Target, Antirepressor protein ant N-terminal domain-containing protein from Pasteurellaceae (possibly a single domain): MTNQTQLSTVQFHNQTLITFEQDNVQYVAMRPICENIGLDWAAQYSRINRDDVLSSIILMIRIVAEDGKNREMACFQLIT

Starting antibody Fv: VH: QVQLQESGPGLVKPSQTLSLTCTVSAYSNTIIDTENWIRQHPGKGLEWIGYIFHNGQAVYNPSLKSRVTISRDTSKNQFSLKLSSVTAADTAVYYCARGGLFTGIESWGQGTTLTVSS VL: DIQMTQSPSSLSASVGDRVTITCRASQNISSYLAWYQQKPGKVPKPLIYSASNLQSGVPSRFSGSGSGTDFTLTISSLQPEDVATYFCHQLMFNPWTFGAGTKLELK

Backbone model:
């Protein structure tokens, strides 16, 4: 596919973020943030799904990876 | 460094609505900021009231949810707490605080004492 | 609500002592635990996040350990400025809840 999702690596306050743009909206991937500080993502995923507000804020966004496969990423929308 | 300052009345009568504002003077170190209200009761520990994300959505302590509203002013560096129908049990030091969804509180305000008295 | 039980409720120790404070969660909270220090007349200060990660600017004599339900804050060599009340805080379940605190004093 010629329109792979372009993932960017950016530094933010001593953290390495994975970000991307889709439909003019900027997103940051949640799992790397969680794992970079030693937290279990499965526990965080369960926490998010238990809470109506968190599940409305942390979105499952479909991306096209470098191998051409669709993947869903838990993402937070950056507000500029 | 993020700095936070509470402002509001120090004394409120029973059944009234407490209204507090927090002014934030620096940018956060955290991608998924939580802007929190936390209170510390006399002779008790800390109680988390709720937090708000930068998109305006809030998460509340279920024990207070029917009486509490947290909001933010996107044009200012401020977020607010309203707690309705106060009683003597709401007497506490109220802190605003900023932190991260995963990391907890990273900066605490100076605290403001609220007394609920006739 | 997740009950956070801190032990002891208070303790006295001498300068140079190794101090251990525990916190027990009523349910598994993985490593979603933070520690705060509140000195007398002061606002709380962050010490530890994610059970074991030291906050910026916190002296290396502080450390945290544990996961699941049992957590420990350790001060390897107590200093006079460590007189404070210490609180644990769980972030796994709504509402976020705190332990009742451990008051640390000098002998």
């Amino acid at each position: 596919m010629t329109n792979q999702t372009q993932l960017s690596t950016v530094q933010f306050h001593n953290q390495t973020l994975i970000t991307f743009e889709q439909d003019n909206v900027q997103y940051v991937a949640m799992r790397p943030i969680c794992e970079n500080i030693g937290l279990d993502w499965a526990a965080q995923y369960s926490r998010i799904n238990r809470d109506d507000v968190l599940s409305s804020i942390i979105l499952m966004i479909r991306i096209v990876a470098e191998d051409g496969k669709n993947r869903e990423m838990a993402c937070f929308q950056l507000i500029t | 460094q993020v700095q936070l300052q509470e402002s509001g009345p120090g004394l409120v009568k029973p059944s009234q609505t407490l209204s507090l504002t927090c002014t934030v003077s620096a940018y956060s170190n955290t991608i998924i900021d939580t802007e929190n209200w936390i209170r510390q009761h006399p002779g008790k520990g800390l109680e988390w009231i709720g937090y708000i994300f930068h998109n305006g959505q809030a998460v509340y302590n279920p024990s207070l949810k029917s009486r509490v509203t947290i909001s933010r002013d996107t044009s200012k560096n401020q977020f607010s707490l309203k707690l309705s129908s106060v009683t003597a049990a709401d007497t506490a030091v109220y802190y605003c605080a900023r932190g991260g969804l995963f990391t907890g509180i990273e900066s605490w305000g100076q605290g403001t004492t609220l007394t609920v008295s006739s | 609500d997740i009950q956070m039980t801190q032990s002891p409720s208070s303790l006295s120790a001498s300068v140079g002592d190794r101090v251990t404070i525990t916190c027990r969660a009523s349910q598994n909270i993985s490593s979603y635990l933070a520690w705060y220090q509140q000195k007398p007349g002061k606002v709380p200060k962050p010490l530890i996040y994610s059970a074991s990660n030291l906050q910026s600017g916190v002296p290396s004599r502080f450390s945290g350990s544990g996961s699941g339900t049992d957590f420990t804050l350790t001060i390897s060599s107590l200093q006079p400025e460590d007189v404070a009340t210490y609180f644990c805080h769980q972030l796994m379940f709504n509402p976020w809840t705190f332990g009742a605190g451990t008051k640390l004093e000098l002998k």

H: and L: mark the heavy and light chains, each numbered sequentially, and unprefixed residues belong to the target. Structures and outcomes are computed, not measured, with binding changes reflecting how a prediction model rates each variant's interface.

The site is largely hydrophobic. CDR-H1 meets F12, L17, M30, I33 and F76, CDR-H2 covers V53, L54, I57 and I79, and H:F102 in CDR-H3 sits among M30, I33, C34, L39 and Q44. The light chain spans I37 to R50, a more polar stretch. Each step modifies the parent, the best design so far.

## Step 1: H:32, H:101, L:93

H:I32E, H:L101F and L:F93M together are predicted to bind far more weakly. No reliable pose emerges. In the parent, H:I32 touches M30 and F76, H:L101 touches R47 and L54, and L:F93 lies against R50. Burying glutamate beside M30 and F76 is a plausible cost, though the mutations aren't separated.

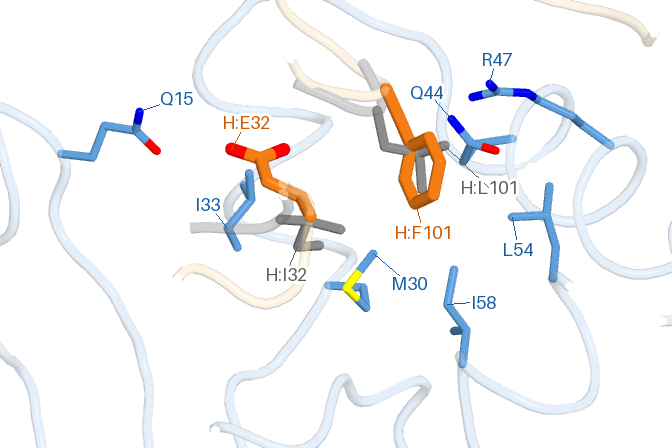
H:L101F and H:I32E on the parent's pose near M30, R47 and L54, with old side chains gray, new ones orange and target residues blue. In every panel, a dashed line is a polar contact in that particular model; a bond that most other predictions lack is treated as absent in the text.

## Step 2: H:54, H:55, L:91

With H:H54M, H:N55I and L:L91D, predicted binding weakens. H:54 trades I79 for F12, H:I55 reaches F76, and H:I31 gains V28. L:D91 keeps the backbone hydrogen bond to R47. These contacts don't explain the loss, although desolvating the aspartate could contribute.

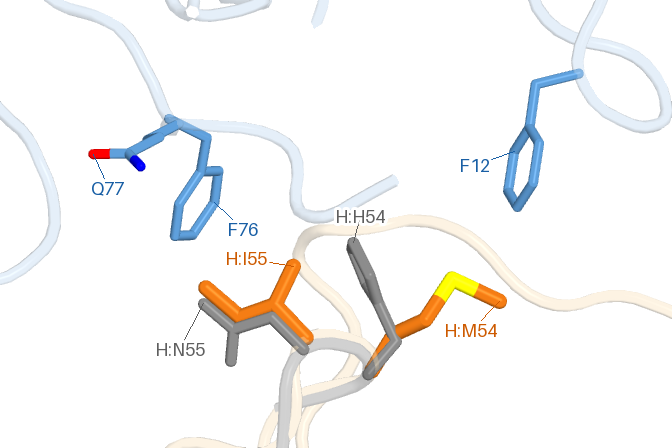
H:N55I and H:H54M near F12, F76 and Q77, with the parent laid onto the new pose.

## Step 3: H:31, H:102, L:32

Combining H:I31P, H:F102H and L:Y32A gives much weaker predicted binding. The model cannot place this variant confidently. Proline constrains the loop that meets F12, L17 and I33, histidine brings polarity to the M30/I33/C34 pocket, and alanine removes a ring from L39 and Q44. Any of these could hurt.

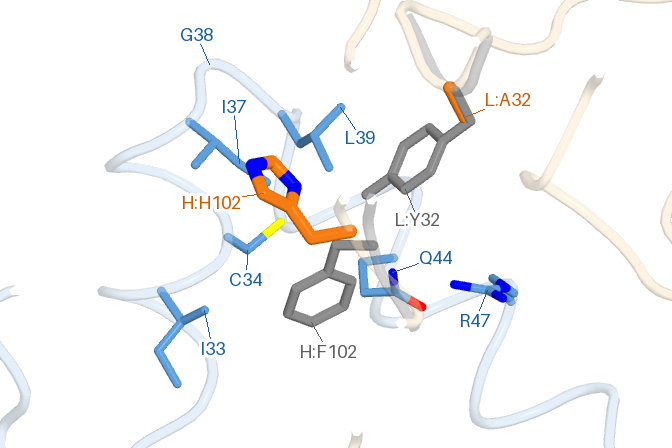
H:F102H and L:Y32A on the parent's pose near I33, C34, L39 and Q44.

## Step 4: H:32, H:51, H:53

The variant carrying H:I32R, H:Y51H and H:F53W is predicted to bind far more weakly. Its pose is uncertain. Arginine probably suits the nonpolar M30/F76 surface no better than glutamate, and tryptophan may crowd L54 and I57, where H:F53 rests. H:Y51 only grazes R47 and L54.

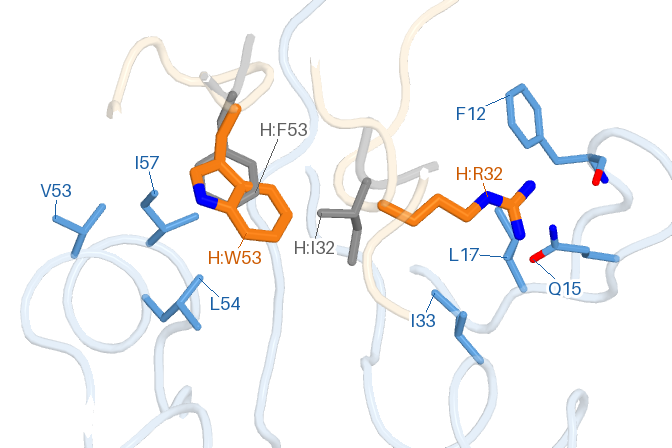
H:F53W and H:I32R on the parent's pose near I33, L54 and I57.

## Step 5: H:54, H:55, L:91

Predicted binding drops sharply with H:H54F, H:N55E and L:L91A. There is no trustworthy pose to inspect. H:H54 normally touches I79, and glutamate would put charge near I57 and I79. Alanine could still make the L:91 backbone bond to R47, but might support the loop less well.

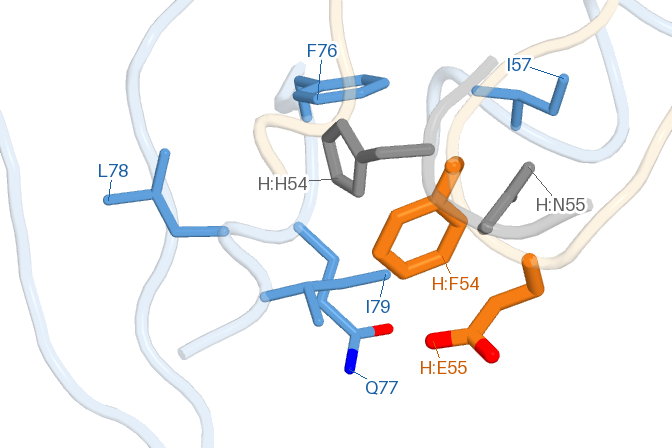
H:H54F and H:N55E on the parent's pose near I57, F76 and I79.

## Step 6: H:30, H:55, H:58

H:T30P, H:N55D and H:A58L yield a design expected to bind much more weakly. No dependable pose is found. All three original residues merely skim the target, so lost contacts explain little. Altered loop shapes, or another acid near I57, may be responsible.

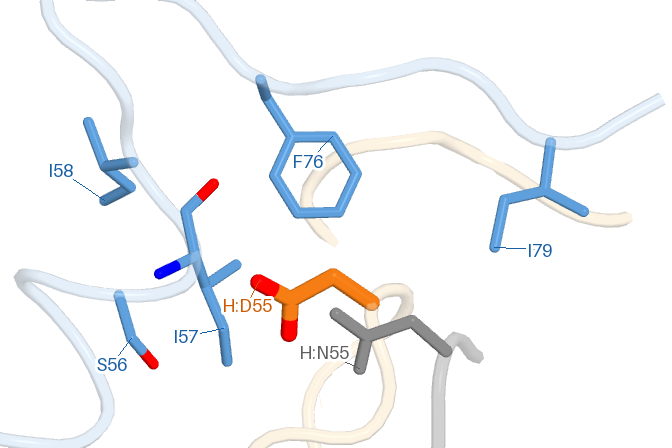
H:N55D on the parent's pose near I57, F76 and I79.

## Step 7: H:29, H:31, H:101

After H:N29D, H:I31E and H:L101I, the Fv is predicted to bind more weakly. Its placement is again unresolved. H:N29 hydrogen-bonds to H13 in the parent, and isoleucine reshapes the residue against R47 and L54. The likeliest mismatch is glutamate among F12, L17 and I33.

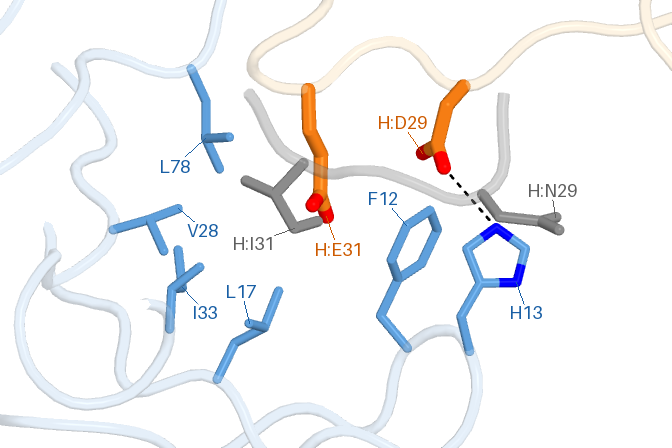
H:I31E and H:N29D near F12, H13, L17 and I33.

## Step 8: H:31

H:I31V alone leaves predicted binding about the same. Valine still reaches F12, L17 and I33, so isoleucine's extra carbon appears dispensable. The starting design remains the parent.

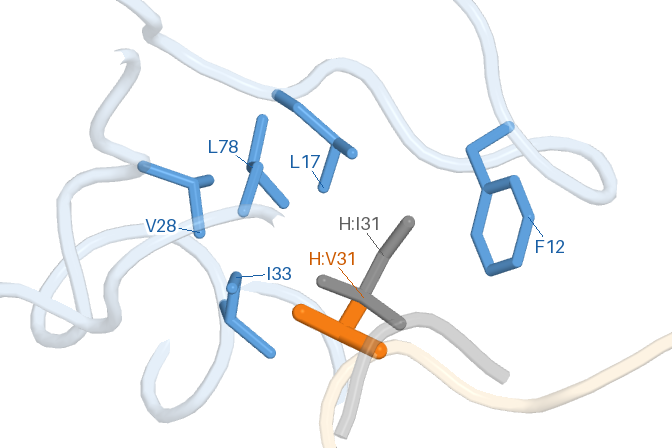
H:I31V near F12, L17 and I33.

## Step 9: L:32, L:91, L:94

L:Y32F, L:L91I and L:N94Y are predicted to bind more tightly as a set, and become the parent. L:32 gives up L39 and a hydrogen bond to the D40 backbone, keeps Q44 and gains R47. L:I91 adds packing to its backbone bond with R47, whose long side chain can accommodate nonpolar neighbours.

L:Y94 packs against and hydrogen-bonds to D51, which asparagine scarcely reaches. L:Y49 also gains L39 and a bond to the I37 backbone. The credit can't be divided.

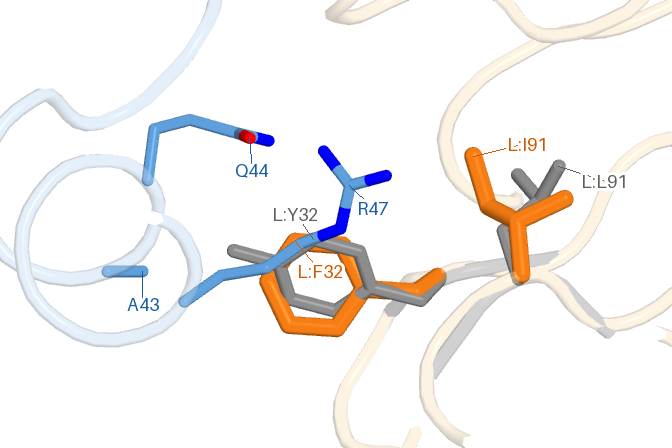
L:Y32F and L:L91I near A43, Q44 and R47, with the previous parent laid onto the new pose.

## Step 10: H:31, H:55, L:94

Introducing H:I31V, H:N55F and the reversion L:Y94N tightens predicted binding again, and all three carry forward. H:F55 lies against I57 and F76, where asparagine only brushes I57, and H:F53 also gains F76. H:V31 keeps the same partners.

The D51 bond goes, along with H:Q57's bond to S56 and some light-chain packing on I37 and L39. Since H:I31V is neutral in step 8, the new aromatic packing is a likely contributor, though it isn't isolated.

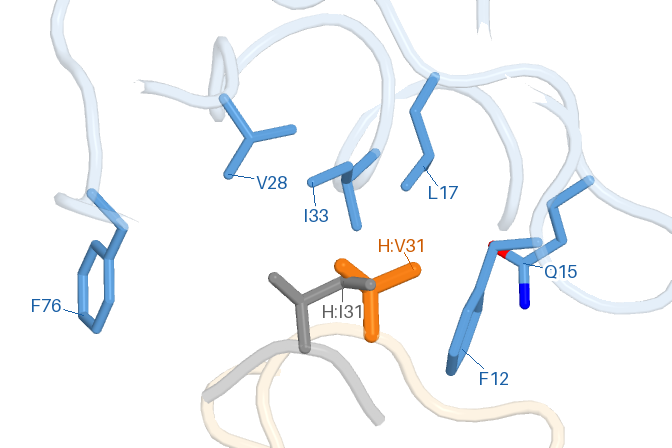
H:I31V near F12, L17, V28 and I33.

## Step 11: H:32, H:54, H:102

With H:I32Y, H:H54V and H:F102M, the design is predicted to bind far more weakly. H:F102 sits among M30, I33, C34, W41, Q44 and I48, with a backbone bond to Q44, whereas methionine touches only L39 and Q44. H:Y32 leaves F76 and extends to C34, I37 and L39, while H:V54 meets F12. Tyrosine seems to intrude on the pocket without making up for the lost phenylalanine.

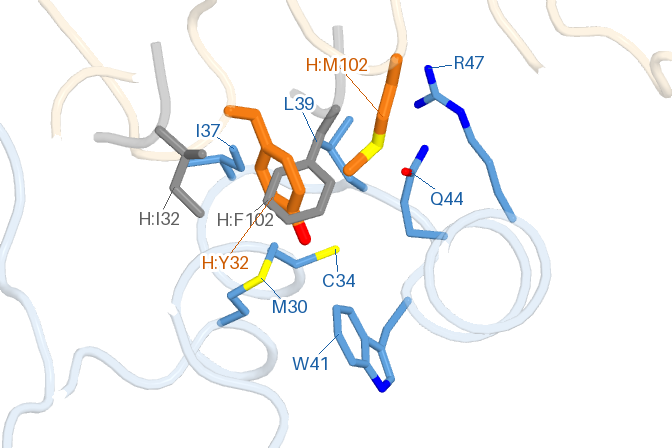
H:F102M and H:I32Y near M30, C34, I37, L39 and Q44.

## Step 12: H:27, L:32, L:91

A large loss in predicted binding follows H:Y27R, L:F32W and L:I91V. Locally little changes: H:R27 gains H13, L:W32 keeps A43, Q44 and R47, and L:V91 retains its backbone bond. Elsewhere, H:F53 loses L54, H:F102 loses I33, and L:Y49 loses its I37 bond. Despite gains at F12, Q77 and I79, the Fv may have shifted away from its central contacts.

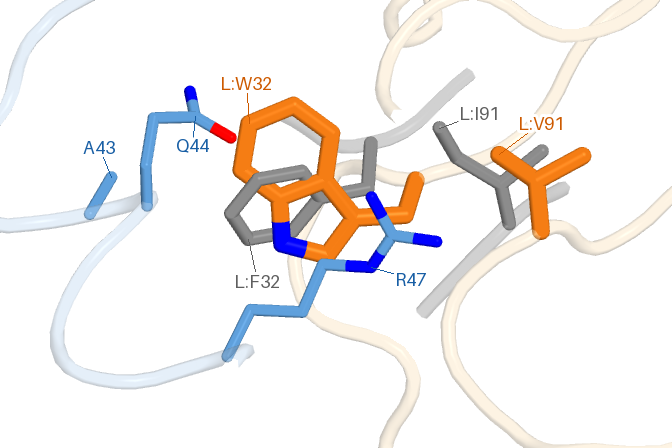
L:F32W and L:I91V near A43, Q44 and R47.

## Step 13: H:33

H:D33I by itself is predicted to bind more tightly and joins the parent. Neither residue consistently touches the target, so contacts offer no explanation. Removing a charge beside the hydrophobic tip of CDR-H1, or steadying that loop, might help indirectly.

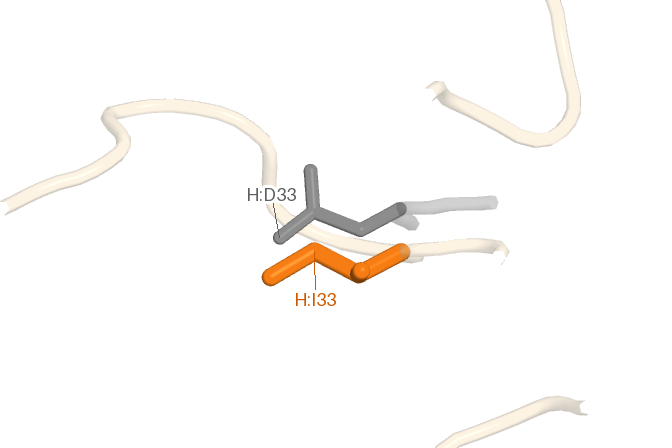
H:D33I, with no target residue close enough to draw.

## Step 14: H:53

The single mutation H:F53K greatly weakens predicted binding. The model no longer settles on a pose. Phenylalanine bridges L54, I57 and F76, and lysine presumably sacrifices that flat packing surface while placing a charge among nonpolar residues.

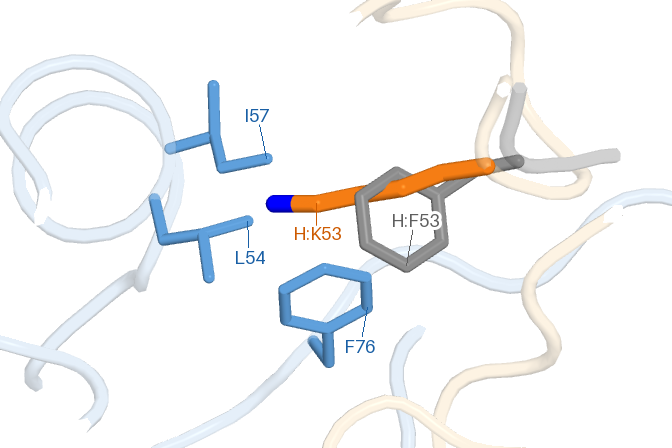
H:F53K on the parent's pose near L54, I57 and F76.

## Step 15: H:31, H:55, L:33

H:V31I and H:F55N, both reversions, plus L:L33F are predicted to bind more weakly. H:N55 keeps F76 and bonds to the Q77 backbone but loses I57. H:31 keeps its partners, and L:33 has no stable target contact either way. Nearby packing shifts, with M30 and I37 contacts gained and V28, I48 and V53 contacts lost. This fits a preference for H:F55, though L:L33F could also matter.

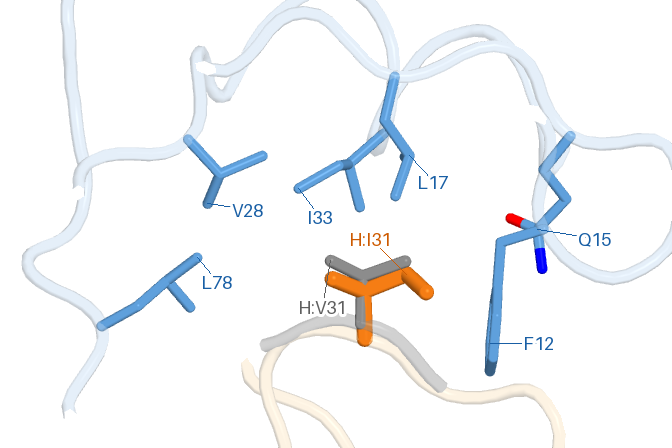
H:V31I near F12, L17, V28 and I33.

## The resulting design

The best design comes from step 13 and carries H:I31V, H:D33I, H:N55F, L:Y32F and L:L91I. It is predicted to bind far more tightly than the start, with a confidently modelled interface.

Final sequence: VH: QVQLQESGPGLVKPSQTLSLTCTVSAYSNTVIITENWIRQHPGKGLEWIGYIFHFGQAVYNPSLKSRVTISRDTSKNQFSLKLSSVTAADTAVYYCARGGLFTGIESWGQGTTLTVSS VL: DIQMTQSPSSLSASVGDRVTITCRASQNISSFLAWYQQKPGKVPKPLIYSASNLQSGVPSRFSGSGSGTDFTLTISSLQPEDVATYFCHQIMFNPWTFGAGTKLELK

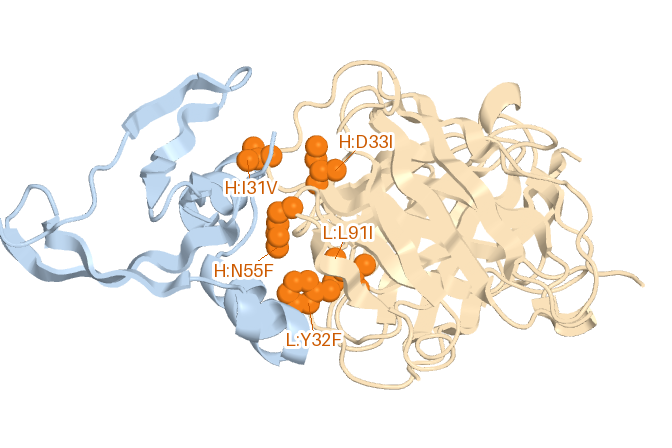
The final complex, with the target pale blue, the binder pale orange and side chains differing from the start as orange spheres.

## What this target wants

The predictions favor a hydrophobic heavy-chain core. H:31 takes valine or isoleucine against F12, L17 and I33, and H:I32 fits against V28, I33 and F76. Phenylalanines at H:53 and H:55 cover the L54/I57/F76 patch, while H:F102 fills the pocket lined by M30, I33, C34, W41, Q44 and I48. Behind these contacts, isoleucine is preferred to aspartate at H:33.

Around that core, the favored design places L:F32 against A43, Q44 and R47, and L:F93 against R50. Its hydrogen bonds mostly involve backbone atoms: H:L101 and L:I91 to R47, H:S28 to H13, H:N29 to Q15, and L:Y49 to I37.

The predictions argue against charge at H:31, H:32, H:53 and H:55, proline in CDR-H1, bulkier rings at H:32, H:53 or L:32, and replacing H:F102. Of these warnings, only H:F53K is tested alone, so the others remain inferences from combined mutations.